# Mutations in an antibody Fv against a Helicobacter RelE family toxin

The target was a type II toxin-antitoxin system RelE family toxin from Helicobacter.

Target (residues unprefixed): MSLGYKILINPKAKKQLQKLDFSLCQRIAKLFDTLQTIGNPRNKGKPLVANLAGFWRYRVGDWRIICEIVDSSNCIYVIDIRHRSEVYK

Starting Fv (heavy chain H: and light chain L:, each numbered sequentially): VH: EVQLVQSGAEVKKPGASVKVSCKASGYTLTDFKIHWVRQAPGQGLEWIGGINPYSGRTFYRRKFQGRVTMTADTSTSTVYMELSSLRSEDTAVYYCARRASPFISGFAYWGQGTLVTVSS VL: DVQVTQSPSSLSASVGDRVTITCRSSQSIESEYLSQGLSWYLHKPGKAPQLLIYEVSNRASGVPDRFSGSGSGTDFTLTISSLQPEDFATYYCQQEDWFSSTFGQGTKVEIK

Folding the sequences together gives this model.
Amino acid sequence: MSLGYKILINPKAKKQLQKLDFSLCQRIAKLFDTLQTIGNPRNKGKPLVANLAGFWRYRVGDWRIICEIVDSSNCIYVIDIRHRSEVYK
Amino acid sequence: EVQLVQSGAEVKKPGASVKVSCKASGYTLTDFKIHWVRQAPGQGLEWIGGINPYSGRTFYRRKFQGRVTMTADTSTSTVYMELSSLRSEDTAVYYCARRASPFISGFAYWGQGTLVTVSS
Amino acid sequence: DVQVTQSPSSLSASVGDRVTITCRSSQSIESEYLSQGLSWYLHKPGKAPQLLIYEVSNRASGVPDRFSGSGSGTDFTLTISSLQPEDFATYYCQQEDWFSSTFGQGTKVEIK
């Protein structure tokens, strides 16, 4: 079993990922593989604030991958994929 | 065009090892995981495991852990599956396979298959 | 490990018949932990498996519209609305998650 975190993708985020351009999907998939191997997923990305406090954000180009990191089970839940143009909502 | 081309048929004795290759073309090998599936005579499809050629990480069905090793050579766009301590029940056609997209399930691309025969 | 069970193991049908094959998974595909998907394949001797249906209900490229998939949770169905001579084969469902894949044991469809 890997010593890193497990990536879990909720149904909404899965549908969003399935609609993205091919090259972007590949870059995001590579990010997820990296997060599972680095031991501390918070070594990448940044915490979110305000109404999304408690969530973590990773960036791939103009896209933001919104996650909840659960240390007690070593899981990273991918909950939303947002384009930076949606950041003002 | 995406193609997966496998090495030729093998005949092995019990206790030996076999190494099957799967050469990818039409895309960059490191962009997709490669899965291995086998079918023994009269049996169904059986997933063996896979490899992420980008990271080199492998994921094996528990039944095969300890006997299977998967590797990737990005310079030749080729992945390998090695199965050791062969038994007669390992006689099967072995396939490599790939998804259409990283997040869309289902193996859309398959190699042509490699017959491995294990006989005394 | 996810277990996937198909029913029936085999069936005989005539050209033109409606054929239904079921697949039951030991774990729900809607689990927020491992929501990957469920696929269906056609497999004939001497050929590589052919993807028919992906993500429960989407037909793969080039697959005739007589093939359809449905289901949710743990129960899934492949339907062939009007069986053709080229449809005799063994059919497999497959559940994948991020870390693993499991095929059902197969359903052999024989033409009477």

All structures and effects on binding described here were computed predictions, not laboratory measurements.

## Step 1: H:A100F + H:F103I

In CDR-H3 of the starting template, H:A100 grazed F22, while H:F103 lay against I9, L17, C25, I28, A29 and F32 and hydrogen-bonded to Q18 through its backbone. With both mutations, predicted binding went down. No reliable pose emerged, and the pair was dropped. A poorly filled hydrophobic pocket or crowding near F22 could have been responsible.

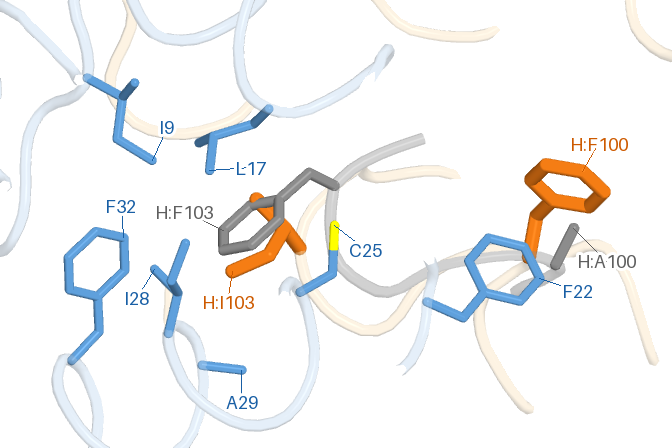
H:F103I and H:A100F (old side chains gray, new orange) among target residues (blue) including I9, L17, F22 and F32. Each close-up shows one of several predicted models, with close polar atoms joined by dashes; the text follows the consensus of the predictions, so the two can differ.

## Step 2: H:N52R + H:S55Q

In CDR-H2, H:N52 hydrogen-bonded to D33, and H:S55 had no stable contact. Set against the template, the variant showed superior predicted binding and replaced it. H:R52 rested on D33 and formed a salt bridge with it, while H:Q55 hydrogen-bonded to T34 and T37. Longer polar side chains probably reached this helix more easily, although their contributions were not separated.

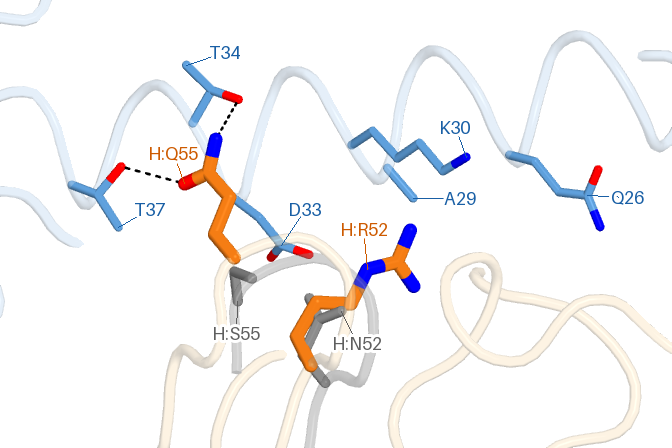
H:N52R and H:S55Q beside K30, D33, T34 and T37.

## Step 3: H:F103V

Valine replaced the CDR-H3 ring seated among I9, L17, C25, I28, A29 and F32. The prediction was that H:F103V probably impaired binding severely, so the template stood. The complex could not be modelled with confidence. Valine is hydrophobic but was presumably too short to span the pocket.

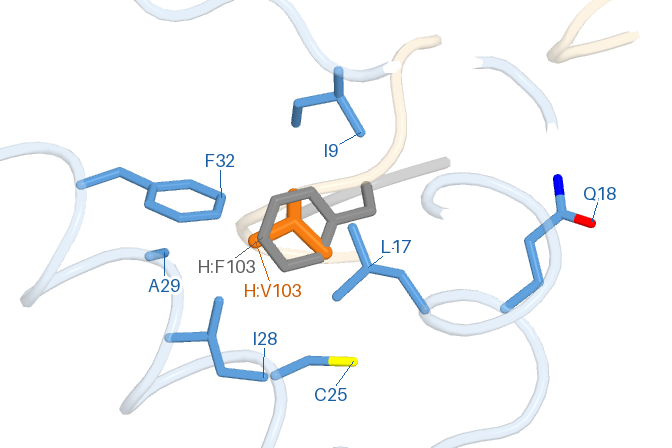
H:F103V amid I9, L17, C25, I28, A29 and F32.

## Step 4: H:R52H + H:R57G

H:R52 formed the salt bridge with D33, while nearby H:R57 lay along Q36 and T37 and hydrogen-bonded to the Q36 backbone. In summary, the pair was a neutral change in predicted binding and was not retained. H:H52 touched and hydrogen-bonded to D33, and H:G57 made no lasting contact. Elsewhere, H:K33 gained a salt bridge with D33, and L:W98 reached I7 and I9, which may have offset the loss of both arginines.

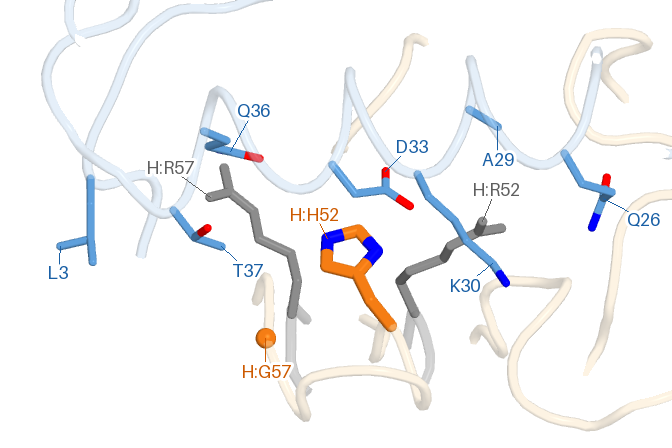
H:R52H and H:R57G near D33, Q36 and T37.

## Step 5: H:F103P

Proline replaced the phenylalanine that filled the hydrophobic pocket and made a backbone hydrogen bond to Q18. Computationally, this binder bound very unfavorably compared with the template, which was kept. Its placement was uncertain. Proline lacks both aromatic bulk and a backbone NH, so it may have compromised packing and loop geometry together.

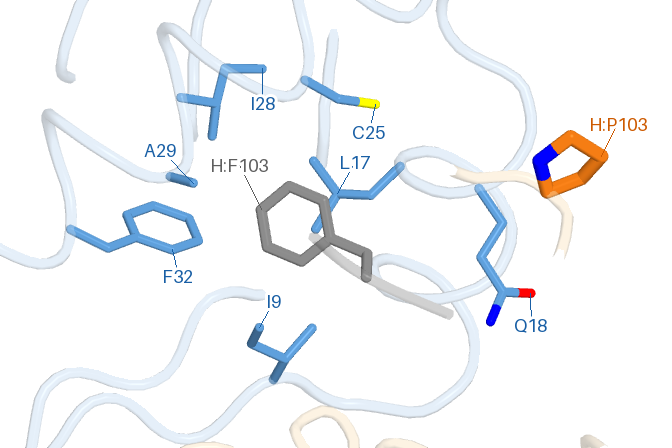
H:F103P laid onto the template's pose, with I9, L17, Q18 and F32.

## Step 6: L:E55Y

L:E55, in CDR-L2, formed a salt bridge with K14. For L:E55Y, the verdict on predicted binding was strongly unfavorable, and glutamate stayed. No dependable pose was obtained. Loss of the charge facing K14 was a likely cause, perhaps compounded by the bulky ring.

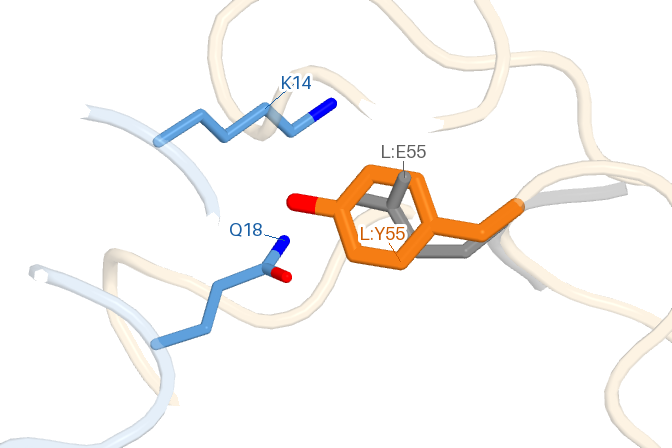
L:E55Y laid onto the template's pose, beside K14 and Q18.

## Step 7: L:S35L + L:E55Q

L:S35, in CDR-L1, made a backbone-to-backbone hydrogen bond with I9 and touched P11 and K14, the salt-bridge partner of L:E55. Predicted binding fell sharply with these mutations, and neither was kept. The model gave no trustworthy pose. Glutamine preserves glutamate's shape without its charge, again suggesting a need for the acid, but leucine could also have crowded the I9 strand.

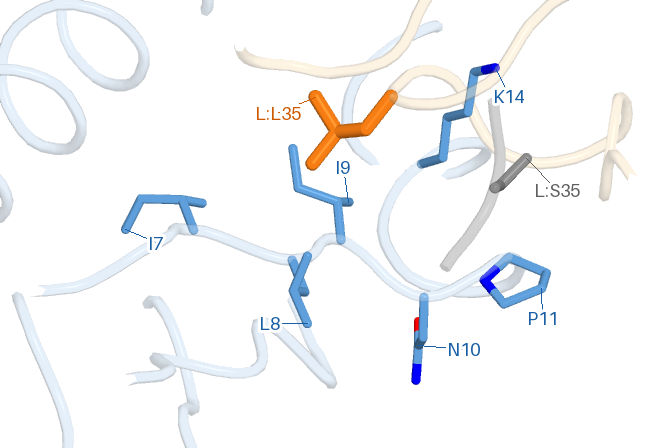
L:S35L laid onto the template's pose, near I9, P11 and K14.

## Step 8: L:F99S

L:F99, in CDR-L3, rested against K6 and Q36. Compared with the template, the serine variant was superior in modelled binding and was carried forward. L:S99 hydrogen-bonded to Q36. Salt bridges appeared between L:D97 and K6 and between H:K33 and D33, along with a hydrogen bond from H:R57 to T37. A small hydroxyl side chain probably suited this polar patch and left K6 more accessible.

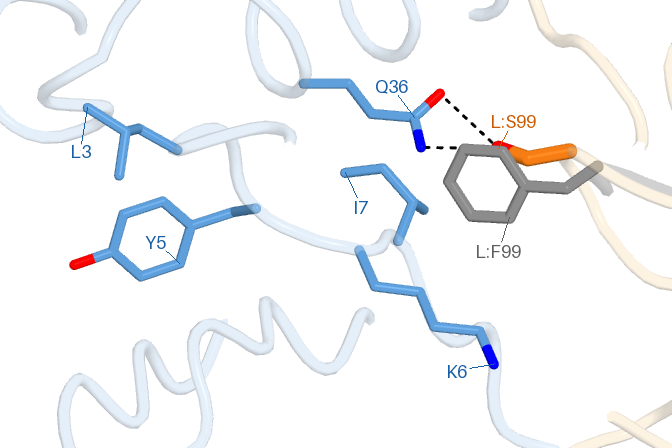
L:F99S near Y5, K6, I7 and Q36.

## Step 9: H:R57H

In this template, H:R57 touched T34 and T37 and hydrogen-bonded to the latter. By prediction, H:R57H probably improved binding, and it joined the template. H:H57 retained only the packing against T37, so the contacts did not explain the gain. A shorter, less flexible side chain may have been easier to accommodate.

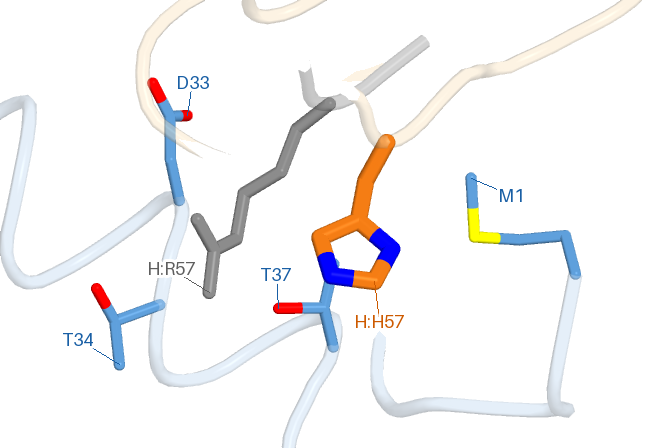
H:R57H beside D33, T34 and T37.

## Step 10: H:P102V + L:S31I

H:P102, in CDR-H3, sat against C25, Q26 and A29, while L:S31, in CDR-L1, brushed P11. Overall, the pair was a large predicted setback and was discarded. H:V102 only skimmed the helix, and L:I31 had no stable contact. H:D31 gained contacts with F22 and Q26 but lost its K30 salt bridge, and packing of H:R52 on D33 and L:E30 on P11 disappeared. Proline's rigidity may have kept CDR-H3 seated, although either mutation could have contributed.

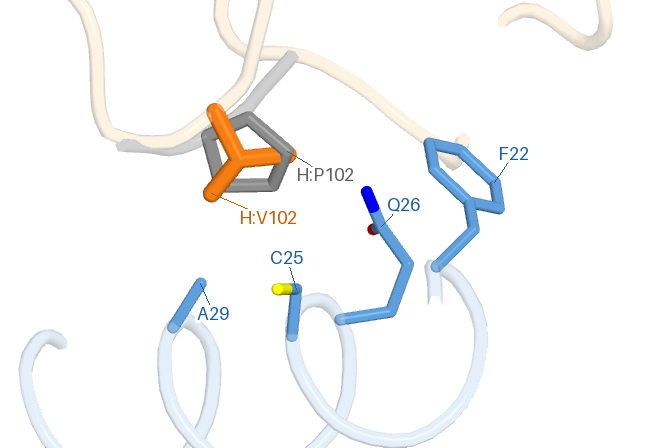
H:P102V with F22, C25, Q26 and A29.

## Step 11: L:S31A

This mutation removed only the hydroxyl of L:S31, which lay at the edge of P11. In the computation, the variant bound unfavorably relative to the template, so serine remained. L:A31 made no persistent contact. L:Y33 gained contact with N10 and L:D97 with K6, but the L:S35 backbone bond to I9 was lost, as was packing of L:E30 on P11 and H:P102 on C25. The serine may have acted indirectly by shaping CDR-L1.

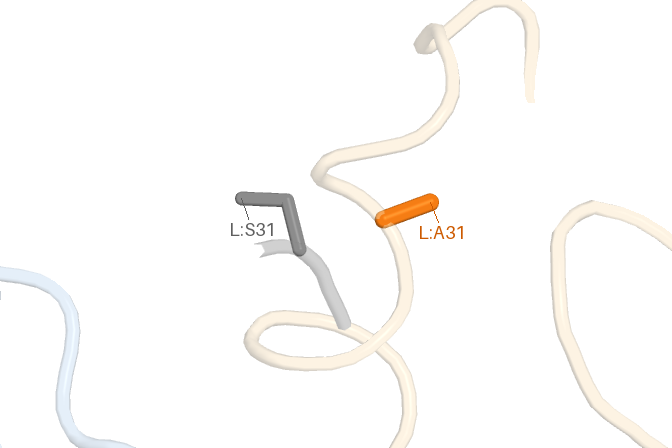
L:S31A, with the template laid onto the variant's pose and no target residue close enough to draw.

## Step 12: H:T30D + H:Q55T

H:T30, in CDR-H1, lightly touched K30, and H:Q55 hydrogen-bonded to T34. The verdict on predicted binding was neutral, leaving the template unchanged. H:D30 remained marginal to K30, forming no salt bridge, while H:T55 lay against D33 and T34. That packing may have compensated for the lost hydrogen bond.

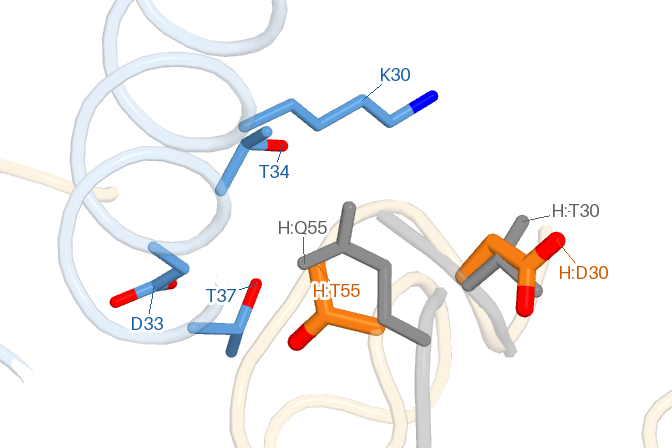
H:Q55T and H:T30D with K30, D33, T34 and T37.

## Step 13: L:Y33F + L:W98R

L:Y33, in CDR-L1, touched Y77. L:W98, in CDR-L3, covered I7, A29, F32 and D33 and hydrogen-bonded to D33 and Q36. With the two mutations, predicted binding dropped steeply, and the template was retained. L:F33 merely grazed L8 and I9, and L:R98 kept only I7 and Q36. The H:K33 salt bridge, L:S35 backbone bond and L:E30 contact with P11 also vanished. A charged side chain probably fitted tryptophan's largely nonpolar site poorly, though the missing tyrosine hydroxyl may also have mattered.

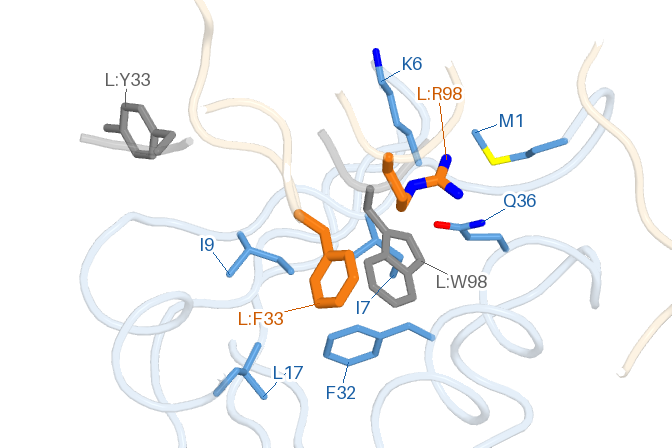
L:W98R and L:Y33F near I7, I9, F32 and Q36.

## Step 14: H:R52K

H:R52 lay against D33 and paired with its charge. Set against the template, the lysine variant had inferior predicted binding and was not adopted. H:K52 preserved both interactions, and hydrogen bonds appeared from H:Y54 to D33 and from L:S35 to the I9 backbone. However, H:P102 lost C25, L:E30 lost P11, and L:Q36 lost its backbone bond to K14. A positive charge alone seemed insufficient, perhaps because lysine shifted how the Fv sat.

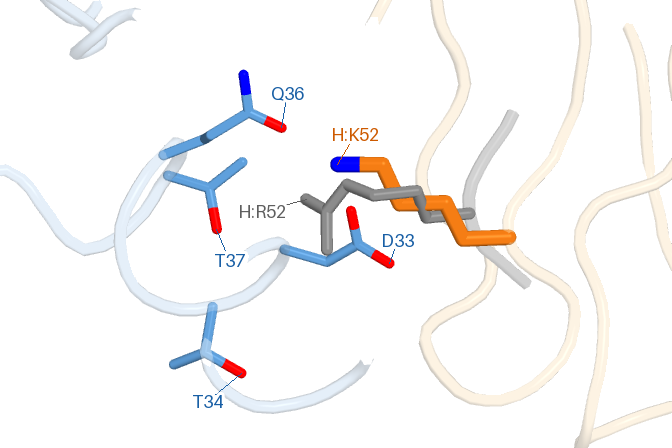
H:R52K beside D33, T34, Q36 and T37.

## Step 15: L:E32M + L:W98L

L:E32, in CDR-L1, skirted N10 and P11, while L:W98 spanned from I7 to A29, F32, D33 and Q36. According to the prediction, the pair probably impaired binding greatly, and it was rejected. L:M32 had no stable contact, and L:L98 touched only I7 and I9. CDR-L1 also lost packing from L:E30 to P11, L:L34 to L8 and L:S35 to K14. Leucine was plausibly too small to bridge strand and helix, although its effect was not isolated.

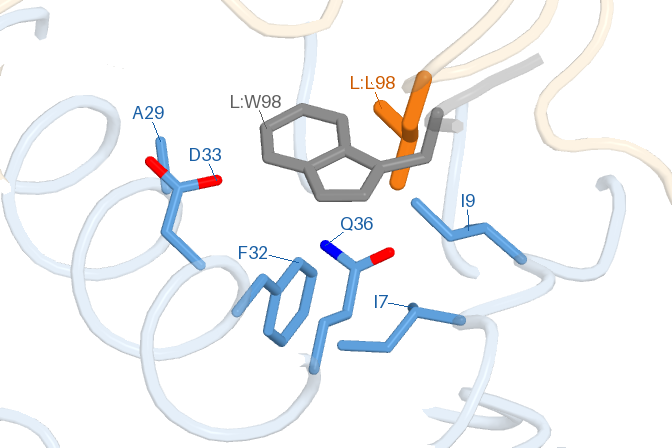
L:W98L among I7, I9, A29, F32, D33 and Q36.

## H:N52R + H:S55Q + H:R57H + L:F99S

The best design combined the mutations from steps 2, 8 and 9. It was predicted to bind far better than the starting Fv, with a confidently modelled interface.

Final Fv: VH: EVQLVQSGAEVKKPGASVKVSCKASGYTLTDFKIHWVRQAPGQGLEWIGGIRPYQGHTFYRRKFQGRVTMTADTSTSTVYMELSSLRSEDTAVYYCARRASPFISGFAYWGQGTLVTVSS VL: DVQVTQSPSSLSASVGDRVTITCRSSQSIESEYLSQGLSWYLHKPGKAPQLLIYEVSNRASGVPDRFSGSGSGTDFTLTISSLQPEDFATYYCQQEDWSSSTFGQGTKVEIK

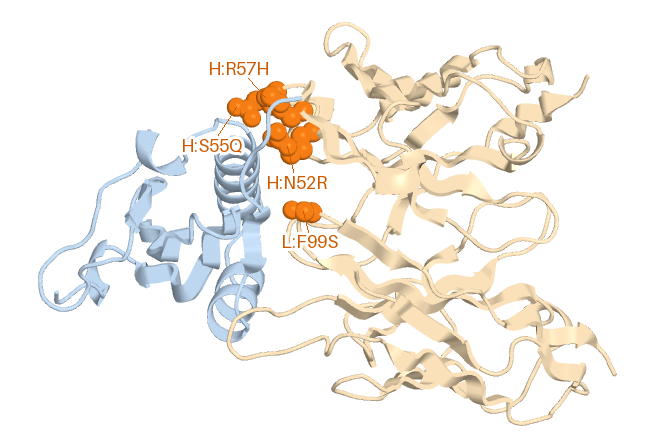
The final complex, with the target pale blue, the binder pale orange and side chains differing from the start as orange spheres.

The predictions favored a large aromatic residue at H:103, in the pocket lined by I9, L17, C25, I28, A29 and F32, and an acid at L:55 facing K14. They also supported tryptophan at L:98, proline at H:102 and a small serine at L:35, although that evidence came only from paired mutations.

Around this core, they favored polar side chains along the helix from D33 to T37: arginine at H:52, glutamine at H:55, histidine at H:57 and serine at L:99. CDR-H2 allowed some latitude, since histidine at H:52, threonine at H:55 and glycine at H:57 appeared in neutral pairs. The changes to avoid, by these predictions, were shrinking H:F103, removing the charge of L:E55, replacing H:R52 with lysine, and making L:S31 nonpolar despite its marginal contact with the target.